User: The target is a DUF433 domain-containing protein from Clostridia: MQEISPGIVVDPEIKGGKPVIKGTRVPVDLLLGKLAGGATYEEVMEEYELTRDQIYAALRFAATVSTPITCNTTGRDLE

The starting antibody Fv (H: heavy, L: light, each numbered sequentially; unprefixed residues are the target's): VH: QVQLQESGPGLVEPSGTLSLTCAVSGGSDFAHRFWTWVRQTPGTGLEWIGEIDYSGNTDYNPSLKSRVTISVDKSKNQFSLKLSSVIAADTAAYYCARESMSKNAIAYWGQGTLVTVSS VL: DIQMTQSPSSLSASVGDRVSITCRASQNVDVGLNWYQQKPGKAPKLLINAFKTVQSGVPSRVSGSGSGTDFTLTISSLQSEDFATYYCQQSHSSDWTFGQGTKVEIK

Predicted starting complex, target first:
């Protein structure tokens, strides 16, 4: 198990090595898919029993490792 | 309130296949959960059999993995257990359950069903 | 796999007693230790996850503690409804394992 971003870990034996929220088996891509599909933070928090900070950790990780053709705020590579 | 209910034959012949279905109701987002089977005997206590995640990936107890298949039918909100080549030691109460992904624990349990392996 | 050993296998205690159940892992399970209560004829019930996080609806007299390989479930003032078998379970590895259980009998 290796923490690859604050609050995000990878374990080859869990989820085929997909990034998950530390202390859980909730994959980052599942959370992002729910939010992109229109779920609110509150809905995700209740559904998966997560804190808002855990969701922010997943979002920060995604912003850091995503190919930055699409910026989250400015149209440039993410900082 | 998620509810889980086991069903299937309560008696299985030796060398046959134990086959159980868990019907899931009352919860949300069936498609994005971890589903698990656990069994229990007075002599061995609780034994985790395995799990299936929402992507169809399975993890099985190493002592059982050669005989175990867990599968999901999302259209029926059901998941299943097959245990092949059964022996008397496979006689147990079988529980289906839903894991909490955030707690890394088995949060919601069925009532359990007894399966007896006997000729 | 990670073996989980509970001690004692059974105990008898009176209402009001403080009881402790230990769970020892054969290797470090970090925080991945859960406790379940099972009453006769019922499915197990999750009491504690992550060695110390008490579930909603669990009385405040029930607590968990420990680290790495040695964990303890404590009931500070035993009540008649605490008659049950208690199981620890590690969720650190991909193949989860349970302790053999501790039967708590009320005198």
């Amino acid at each position: 198990m290796q923490e690859i971003s604050p609050g995000i870990v990878v374990d080859p034996e869990i989820k085929g090595g997909k990034p998950v929220i530390k202390g859980t088996r909730v994959p980052v891509d599942l959370l992002l898919g729910k939010l992109a599909g229109g779920a609110t933070y509150e809905e995700v928090m209740e559904e998966y029993e997560l804190t808002r900070d855990q969701i922010y950790a997943a979002l920060r990780f995604a912003a850091t490792v995503s190919t930055p053709i699409t910026c989250n705020t400015t149209g440039r590579d993410l900082e | 309130q998620v509810q889980l209910q086991e069903s299937g034959p309560g008696l299985v012949e030796p060398s046959g296949t134990l086959s159980l279905t868990c019907a899931v109701s009352g919860g949300s987002d069936f498609a994005h959960r971890f589903w698990t089977w656990v069994r229990q005997t007075p002599g061995t206590g609780l034994e985790w059999i395995g799990e299936i995640d929402y992507s169809g990936n399975t993890d099985y107890n190493p002592s059982l993995k050669s005989r175990v298949t867990i599968s999901v039918d999302k259209s029926k909100n059901q998941f299943s257990l097959k245990l092949s080549s059964v022996i008397a030691a496979d006689t147990a109460a079988y529980y289906c359950a839903r894991e909490s992904m955030s707690k890394n624990a088995i949060a919601y349990w069925g009532q359990g069903t007894l399966v007896t392996v006997s000729s | 796999d990670i073996q989980m050993t509970q001690s004692p296998s059974s105990l008898s205690a009176s209402v009001g007693d403080r009881v402790s159940i230990t769970c020892r892992a054969s290797q470090n399970v970090d925080v991945g230790l859960n406790w379940y209560q099972q009453k006769p004829g019922k499915a197990p019930k999750l009491l504690i996850n992550a060695f110390k996080t008490v579930q909603s609806g669990v009385p405040s007299r029930v607590s968990g503690s420990g680290s790495g390989t040695d964990f303890t479930l404590t009931i500070s003032s035993l009540q008649s409804e605490d008659f049950a078998t208690y199981y620890c379970q590690q969720s650190h590895s991909s193949d989860w394992t349970f302790g053999q259980g501790t039967k708590v009998e009320i005198k």

Expert: All structures and outcomes here are a model's predictions, unverified by measurement.

User: Do glycine in place of H:Ser102 and aspartate in place of L:Ser94 help binding, hinder it, or neither?

Expert: Neither, by prediction, so the starting design remains the template. Glycine loses serine's hydrogen bonds to Glu49, while L:Asp94 gains contacts along Glu13 to Lys15 and a salt bridge with Arg25. These may cancel out.

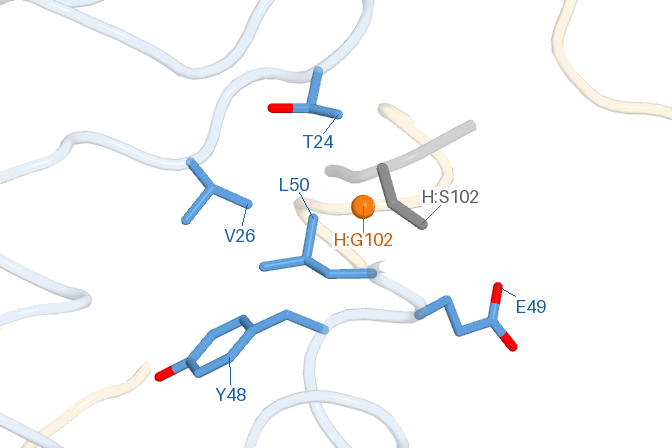
Glycine in place of H:Ser102 near Tyr48 and Glu49, with the old side chain gray, the new residue orange and the target blue. Here and below, any dashes link polar atoms that lie close in one sampled model; a bond that most other predictions lack is treated as absent in the text.

User: Do alanine in place of H:His32, leucine in place of H:Met101 and aspartate in place of L:Ser94 make the binder less effective?

Expert: No, more effective in the model, and this becomes the template. Alanine gives up histidine's packing and hydrogen bond at Lys34. Leucine, in CDR-H3, keeps the backbone bond to Arg25 and packs against Arg25 and Val26. L:Asp94, in CDR-L3, hydrogen-bonds to the backbone of Glu13, Lys15 and Gly16, where serine only grazed Glu13. No single edit can be credited.

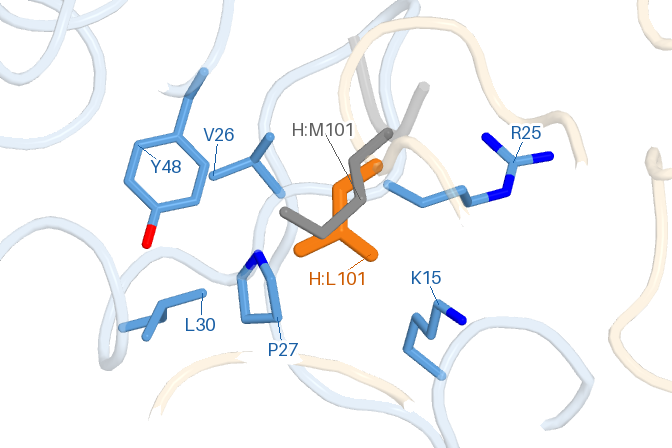
Leucine in place of H:Met101 near Arg25, Val26 and Tyr48.

User: Sort aspartate in place of H:Glu51: stronger binder, weaker binder, or no change.

Expert: Much weaker, as predicted, with no reliable binding pose. The template's glutamate forms a salt bridge with Lys15. Aspartate has the same charge but may be too short to reach.

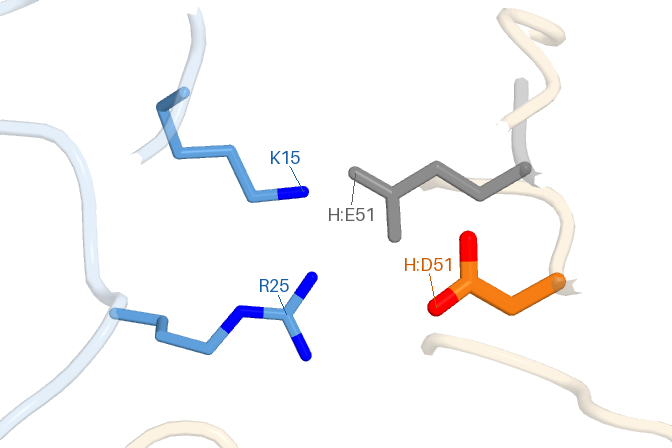
Aspartate in place of H:Glu51 near Lys15 and Arg25.

User: Does glycine in place of H:Ser102, by itself, push affinity up or down?

Expert: Sharply down in the model, which finds no convincing pose. Serine's hydrogen bonds to Glu49 and the Tyr48 backbone probably steady the loop. Why glycine was tolerated in the first variant is unclear.

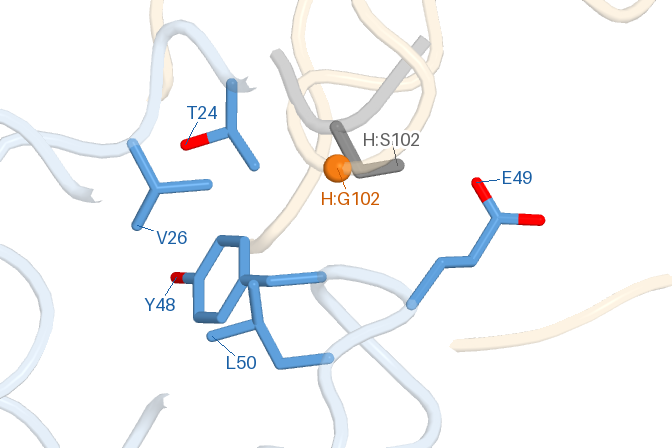
Glycine in place of H:Ser102 near Tyr48 and Glu49.

User: What verdict would you give serine in place of H:Asp29, leucine in place of H:Tyr54 and asparagine in place of L:Asp94?

Expert: Very unfavourable for predicted binding, with no dependable pose. The original residues supply a salt bridge to Lys34, a hydrogen bond to the target's Asp29, and backbone contacts from Glu13 to Gly16. Any of the edits could be responsible.

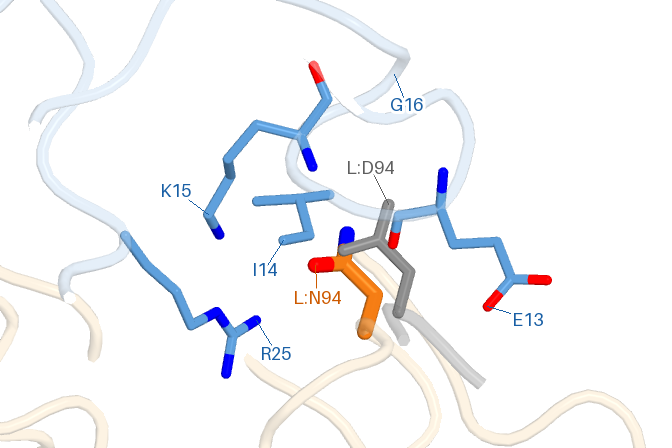
Asparagine in place of L:Asp94 beside Glu13 to Gly16.

User: Is glutamine in place of H:Asp29 a help, a hindrance, or neither?

Expert: A large predicted hindrance, leaving the pose uncertain. Neutral glutamine avoids repelling nearby Glu47 but cannot form the salt bridge with Lys34, which seems to matter more.

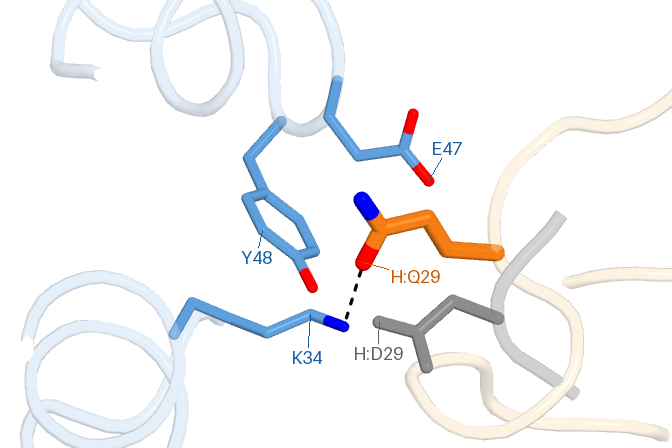
Glutamine in place of H:Asp29 near Lys34 and Glu47.

User: Does phenylalanine in place of H:Leu101 render the binder less effective?

Expert: Yes, far less in the model, and no clear pose emerges. A flat ring may fit against Arg25 and Val26 less well than branched leucine.

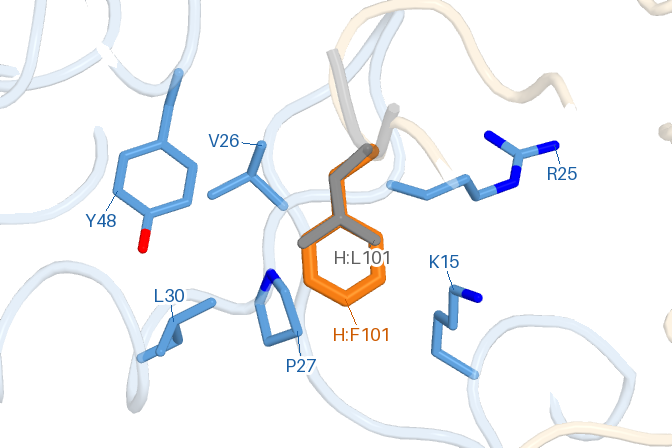
Phenylalanine in place of H:Leu101, overlaid on the template's pose near Arg25 and Val26.

User: Stronger, weaker or unchanged with histidine in place of H:Phe34 and asparagine in place of L:Ser93?

Expert: Predicted to be much weaker, without a trustworthy pose. Phenylalanine rests against Lys15 and Pro27, while serine only brushes Glu13. The more polar ring is a plausible cause, but the edits are not separated.

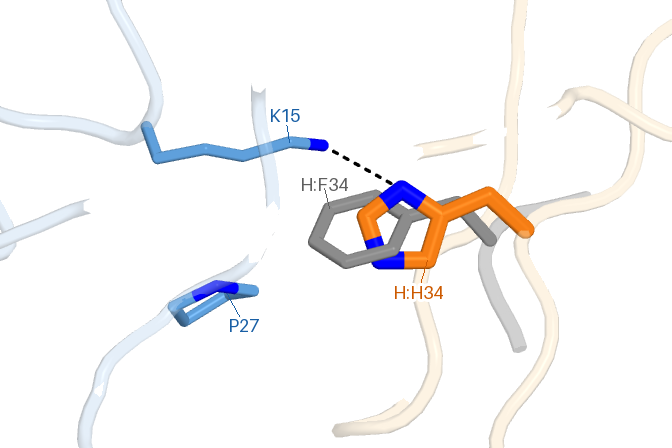
Histidine in place of H:Phe34 near Lys15 and Pro27.

User: Which way does affinity move with isoleucine in place of H:Glu51 and tryptophan in place of H:Tyr54?

Expert: Steeply down, by prediction, with the pose unresolved. Isoleucine cannot pair with Lys15, and tryptophan replaces the hydroxyl-bearing ring beside the target's Asp29 with a bulkier one. Either could hurt.

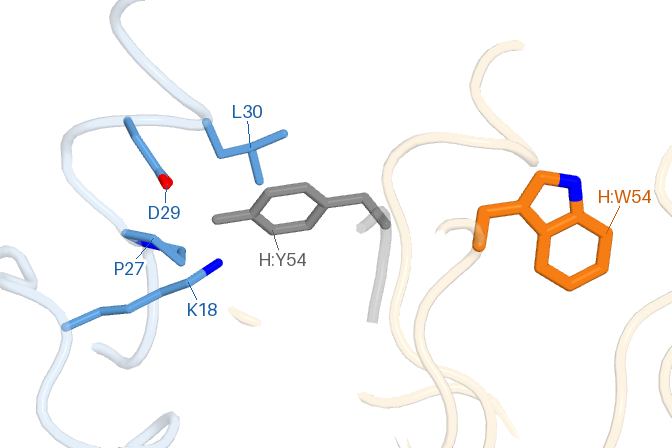
Tryptophan in place of H:Tyr54 near Pro27, Asp29 and Leu30.

User: What is your verdict on phenylalanine in place of H:Tyr54?

Expert: Very unfavourable; predicted binding drops and no pose is convincing. Tyrosine packs against Pro27 and Leu30 and hydrogen-bonds to the target's Asp29. Only the hydroxyl is removed, suggesting that this bond is important.

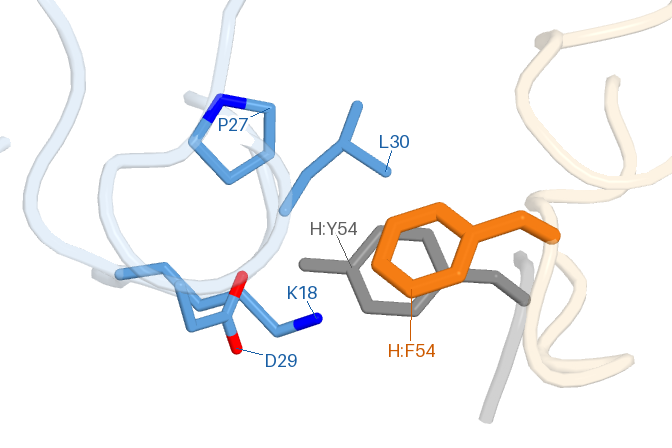
Phenylalanine in place of H:Tyr54 near Pro27, Asp29 and Leu30.

User: Do aspartate in place of H:Glu51 and tryptophan in place of H:Leu101 help or hinder?

Expert: They hinder predicted binding, though less than that aspartate alone. Position 51 loses its bridge to Lys15, and H:Arg33 its bridge to Glu47. Tryptophan keeps the Arg25 backbone bond and packs against Lys15, Arg25 and Pro27, perhaps partly compensating. Bulk alone therefore seems not to explain phenylalanine's result at 101.

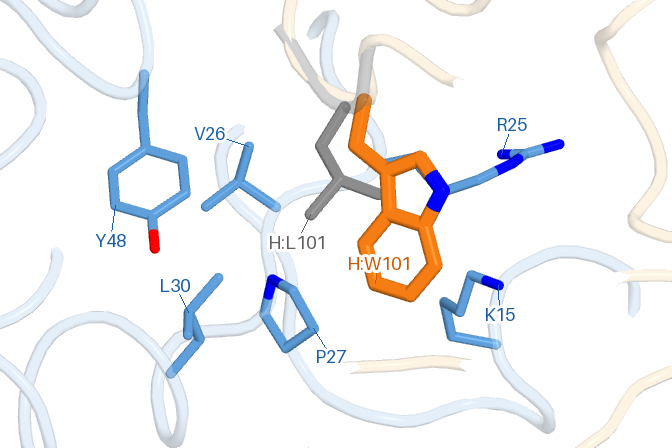
Tryptophan in place of H:Leu101 near Lys15, Arg25 and Pro27.

User: Does glutamine in place of H:Arg33 make the binder less effective?

Expert: No, more effective by prediction, and it joins the template. The salt bridge with Glu47 becomes a hydrogen bond, while H:Ala32 gains a backbone bond to Tyr48 and H:Leu101 packs against that residue. The shorter side chain may let CDR-H1 settle closer.

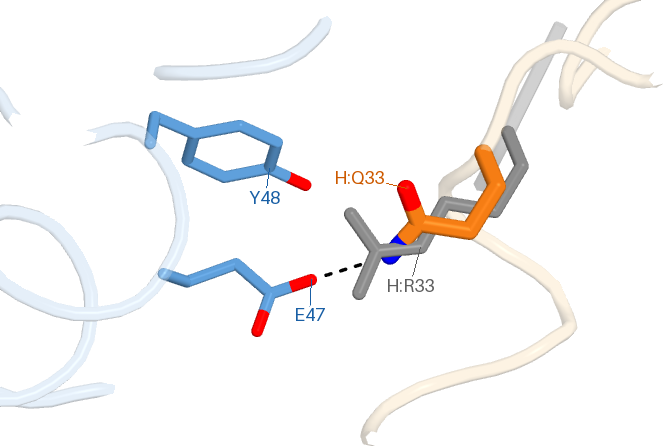
Glutamine in place of H:Arg33 near Glu47 and Tyr48.

User: Sort alanine in place of H:Asp29: stronger, weaker, or no change.

Expert: Much weaker in the model. The Lys34 salt bridge disappears, as does the hydrogen bond from neighbouring H:Ser28 to Glu47. Aspartate appears to anchor this part of CDR-H1.

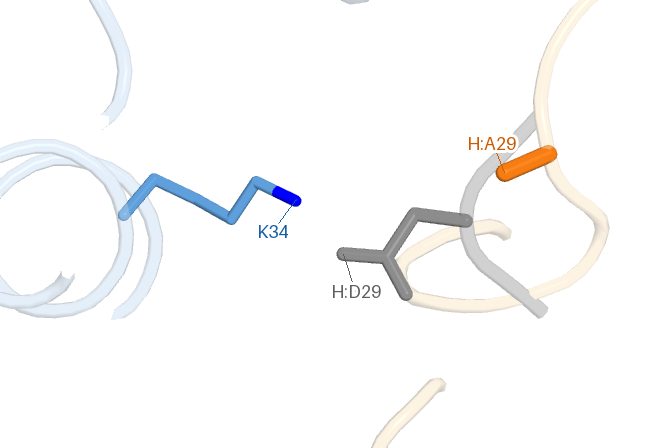
Alanine in place of H:Asp29 near Lys34.

User: Do isoleucine in place of H:Ser55 and arginine in place of L:His92 push affinity up or down?

Expert: Up, as predicted, and both enter the template. Arginine trades a backbone bond to Arg25 for a salt bridge with Asp11. Isoleucine just grazes Lys18, where serine made no lasting contact. The new charge pair is a likely contributor, though neither edit is isolated.

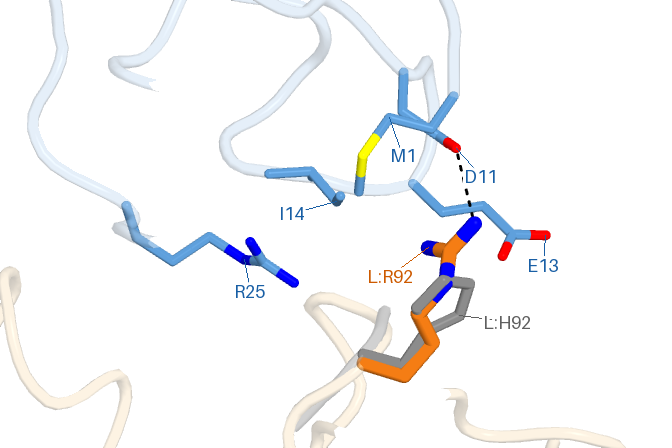
Arginine in place of L:His92 near Asp11, Glu13 and Arg25.

User: What verdict would you give glycine in place of H:Ala107 and threonine in place of L:Ser93?

Expert: Neutral; predicted binding is about flat, so the template stays. Position 107 makes no steady contact either way. Threonine packs more against Glu13, while H:Ser102 loses its bond to the Tyr48 backbone.

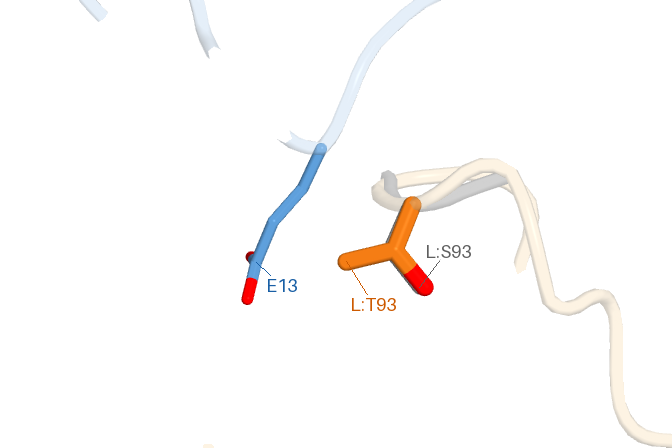
Threonine in place of L:Ser93 near Glu13.

User: Is leucine in place of H:Tyr54 a help, a hindrance, or neither?

Expert: A large hindrance in the model. Tyrosine here hydrogen-bonds to the target's Lys18 and Asp29 and packs against Pro27, Asp29 and Leu30. Leucine keeps only the Leu30 contact, so a purely nonpolar side chain seems insufficient.

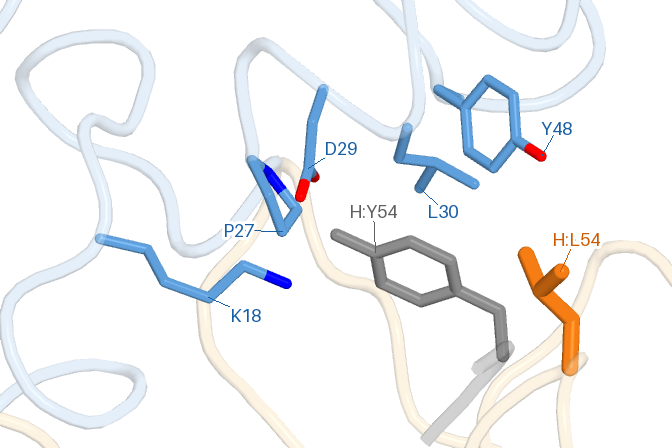
Leucine in place of H:Tyr54 near Lys18, Pro27, Asp29 and Leu30.

User: Is the binder less effective with isoleucine in place of H:Asp29, tyrosine in place of H:Phe34 and phenylalanine in place of H:Leu101?

Expert: Yes, far less by prediction, and the pose shifts. The Lys34 salt bridge goes, and position 101 loses its Arg25 contacts. Tyrosine leaves Pro27 and bonds to the Arg25 backbone, but its own effect is hidden by the other edits.

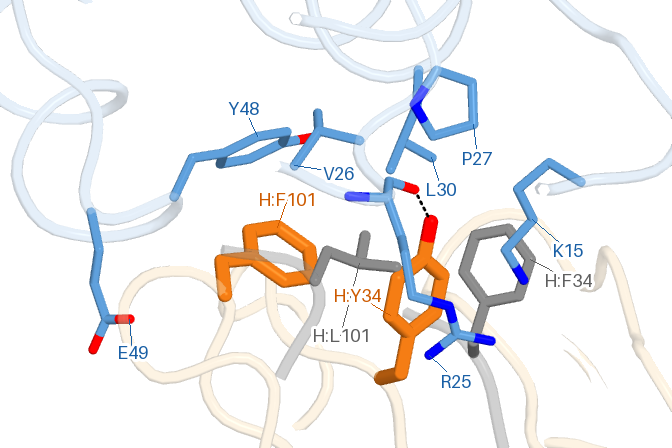
Phenylalanine in place of H:Leu101 and tyrosine in place of H:Phe34, near Lys15, Arg25, Val26 and Tyr48.

User: Stronger, weaker or unchanged with leucine in place of H:Asp29, asparagine in place of H:Gln33 and leucine in place of H:Ile55?

Expert: Much weaker, the model predicts. Position 29 loses Lys34, the shorter asparagine no longer hydrogen-bonds to Glu47, and position 55 loses its light touch on Lys18. Losing the aspartate could alone account for this.

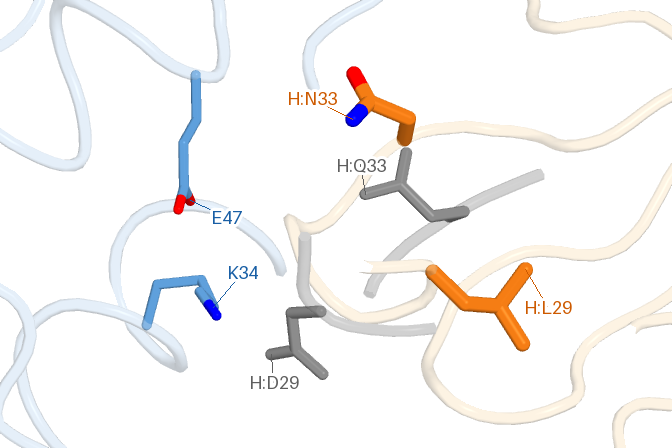
Asparagine in place of H:Gln33 and leucine in place of H:Asp29, near Lys34 and Glu47.

User: Which design is best overall, and what does this target want?

Expert: The template carrying H:Ala32, H:Gln33, H:Ile55, H:Leu101, L:Arg92 and L:Asp94 is predicted to bind far better than the start: VH: QVQLQESGPGLVEPSGTLSLTCAVSGGSDFAAQFWTWVRQTPGTGLEWIGEIDYIGNTDYNPSLKSRVTISVDKSKNQFSLKLSSVIAADTAAYYCARESLSKNAIAYWGQGTLVTVSS VL: DIQMTQSPSSLSASVGDRVSITCRASQNVDVGLNWYQQKPGKAPKLLINAFKTVQSGVPSRVSGSGSGTDFTLTISSLQSEDFATYYCQQSRSDDWTFGQGTKVEIK

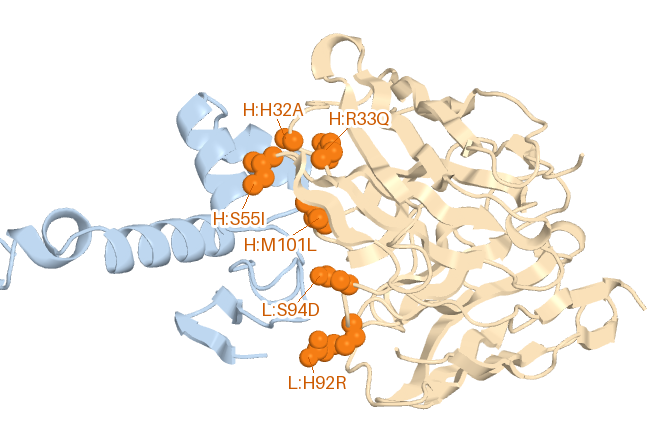
The final complex, with the target pale blue, the binder pale orange and the changed side chains as orange spheres.

The predictions favor acidic side chains facing the target's lysines: H:Asp29 at Lys34, and the longer H:Glu51 at Lys15, alongside H:Glu99. They favor tyrosine at H:54, covering Pro27 and Leu30 while bonding to Lys18 and the target's Asp29, and leucine at H:101 against Arg25, Val26 and Tyr48. Neutral hydrogen-bonding side chains suit H:33 (glutamine, at Glu47) and H:102 (serine, at Tyr48 and Glu49). H:Phe34 against Pro27, L:Arg92 at Asp11 and L:Asp94 along Glu13 to Gly16 also feature, though their separate effects are less certain.

The predictions argue against removing the charge at H:29, shortening H:51, losing the hydroxyl at H:54 or H:102, and putting phenylalanine at H:101.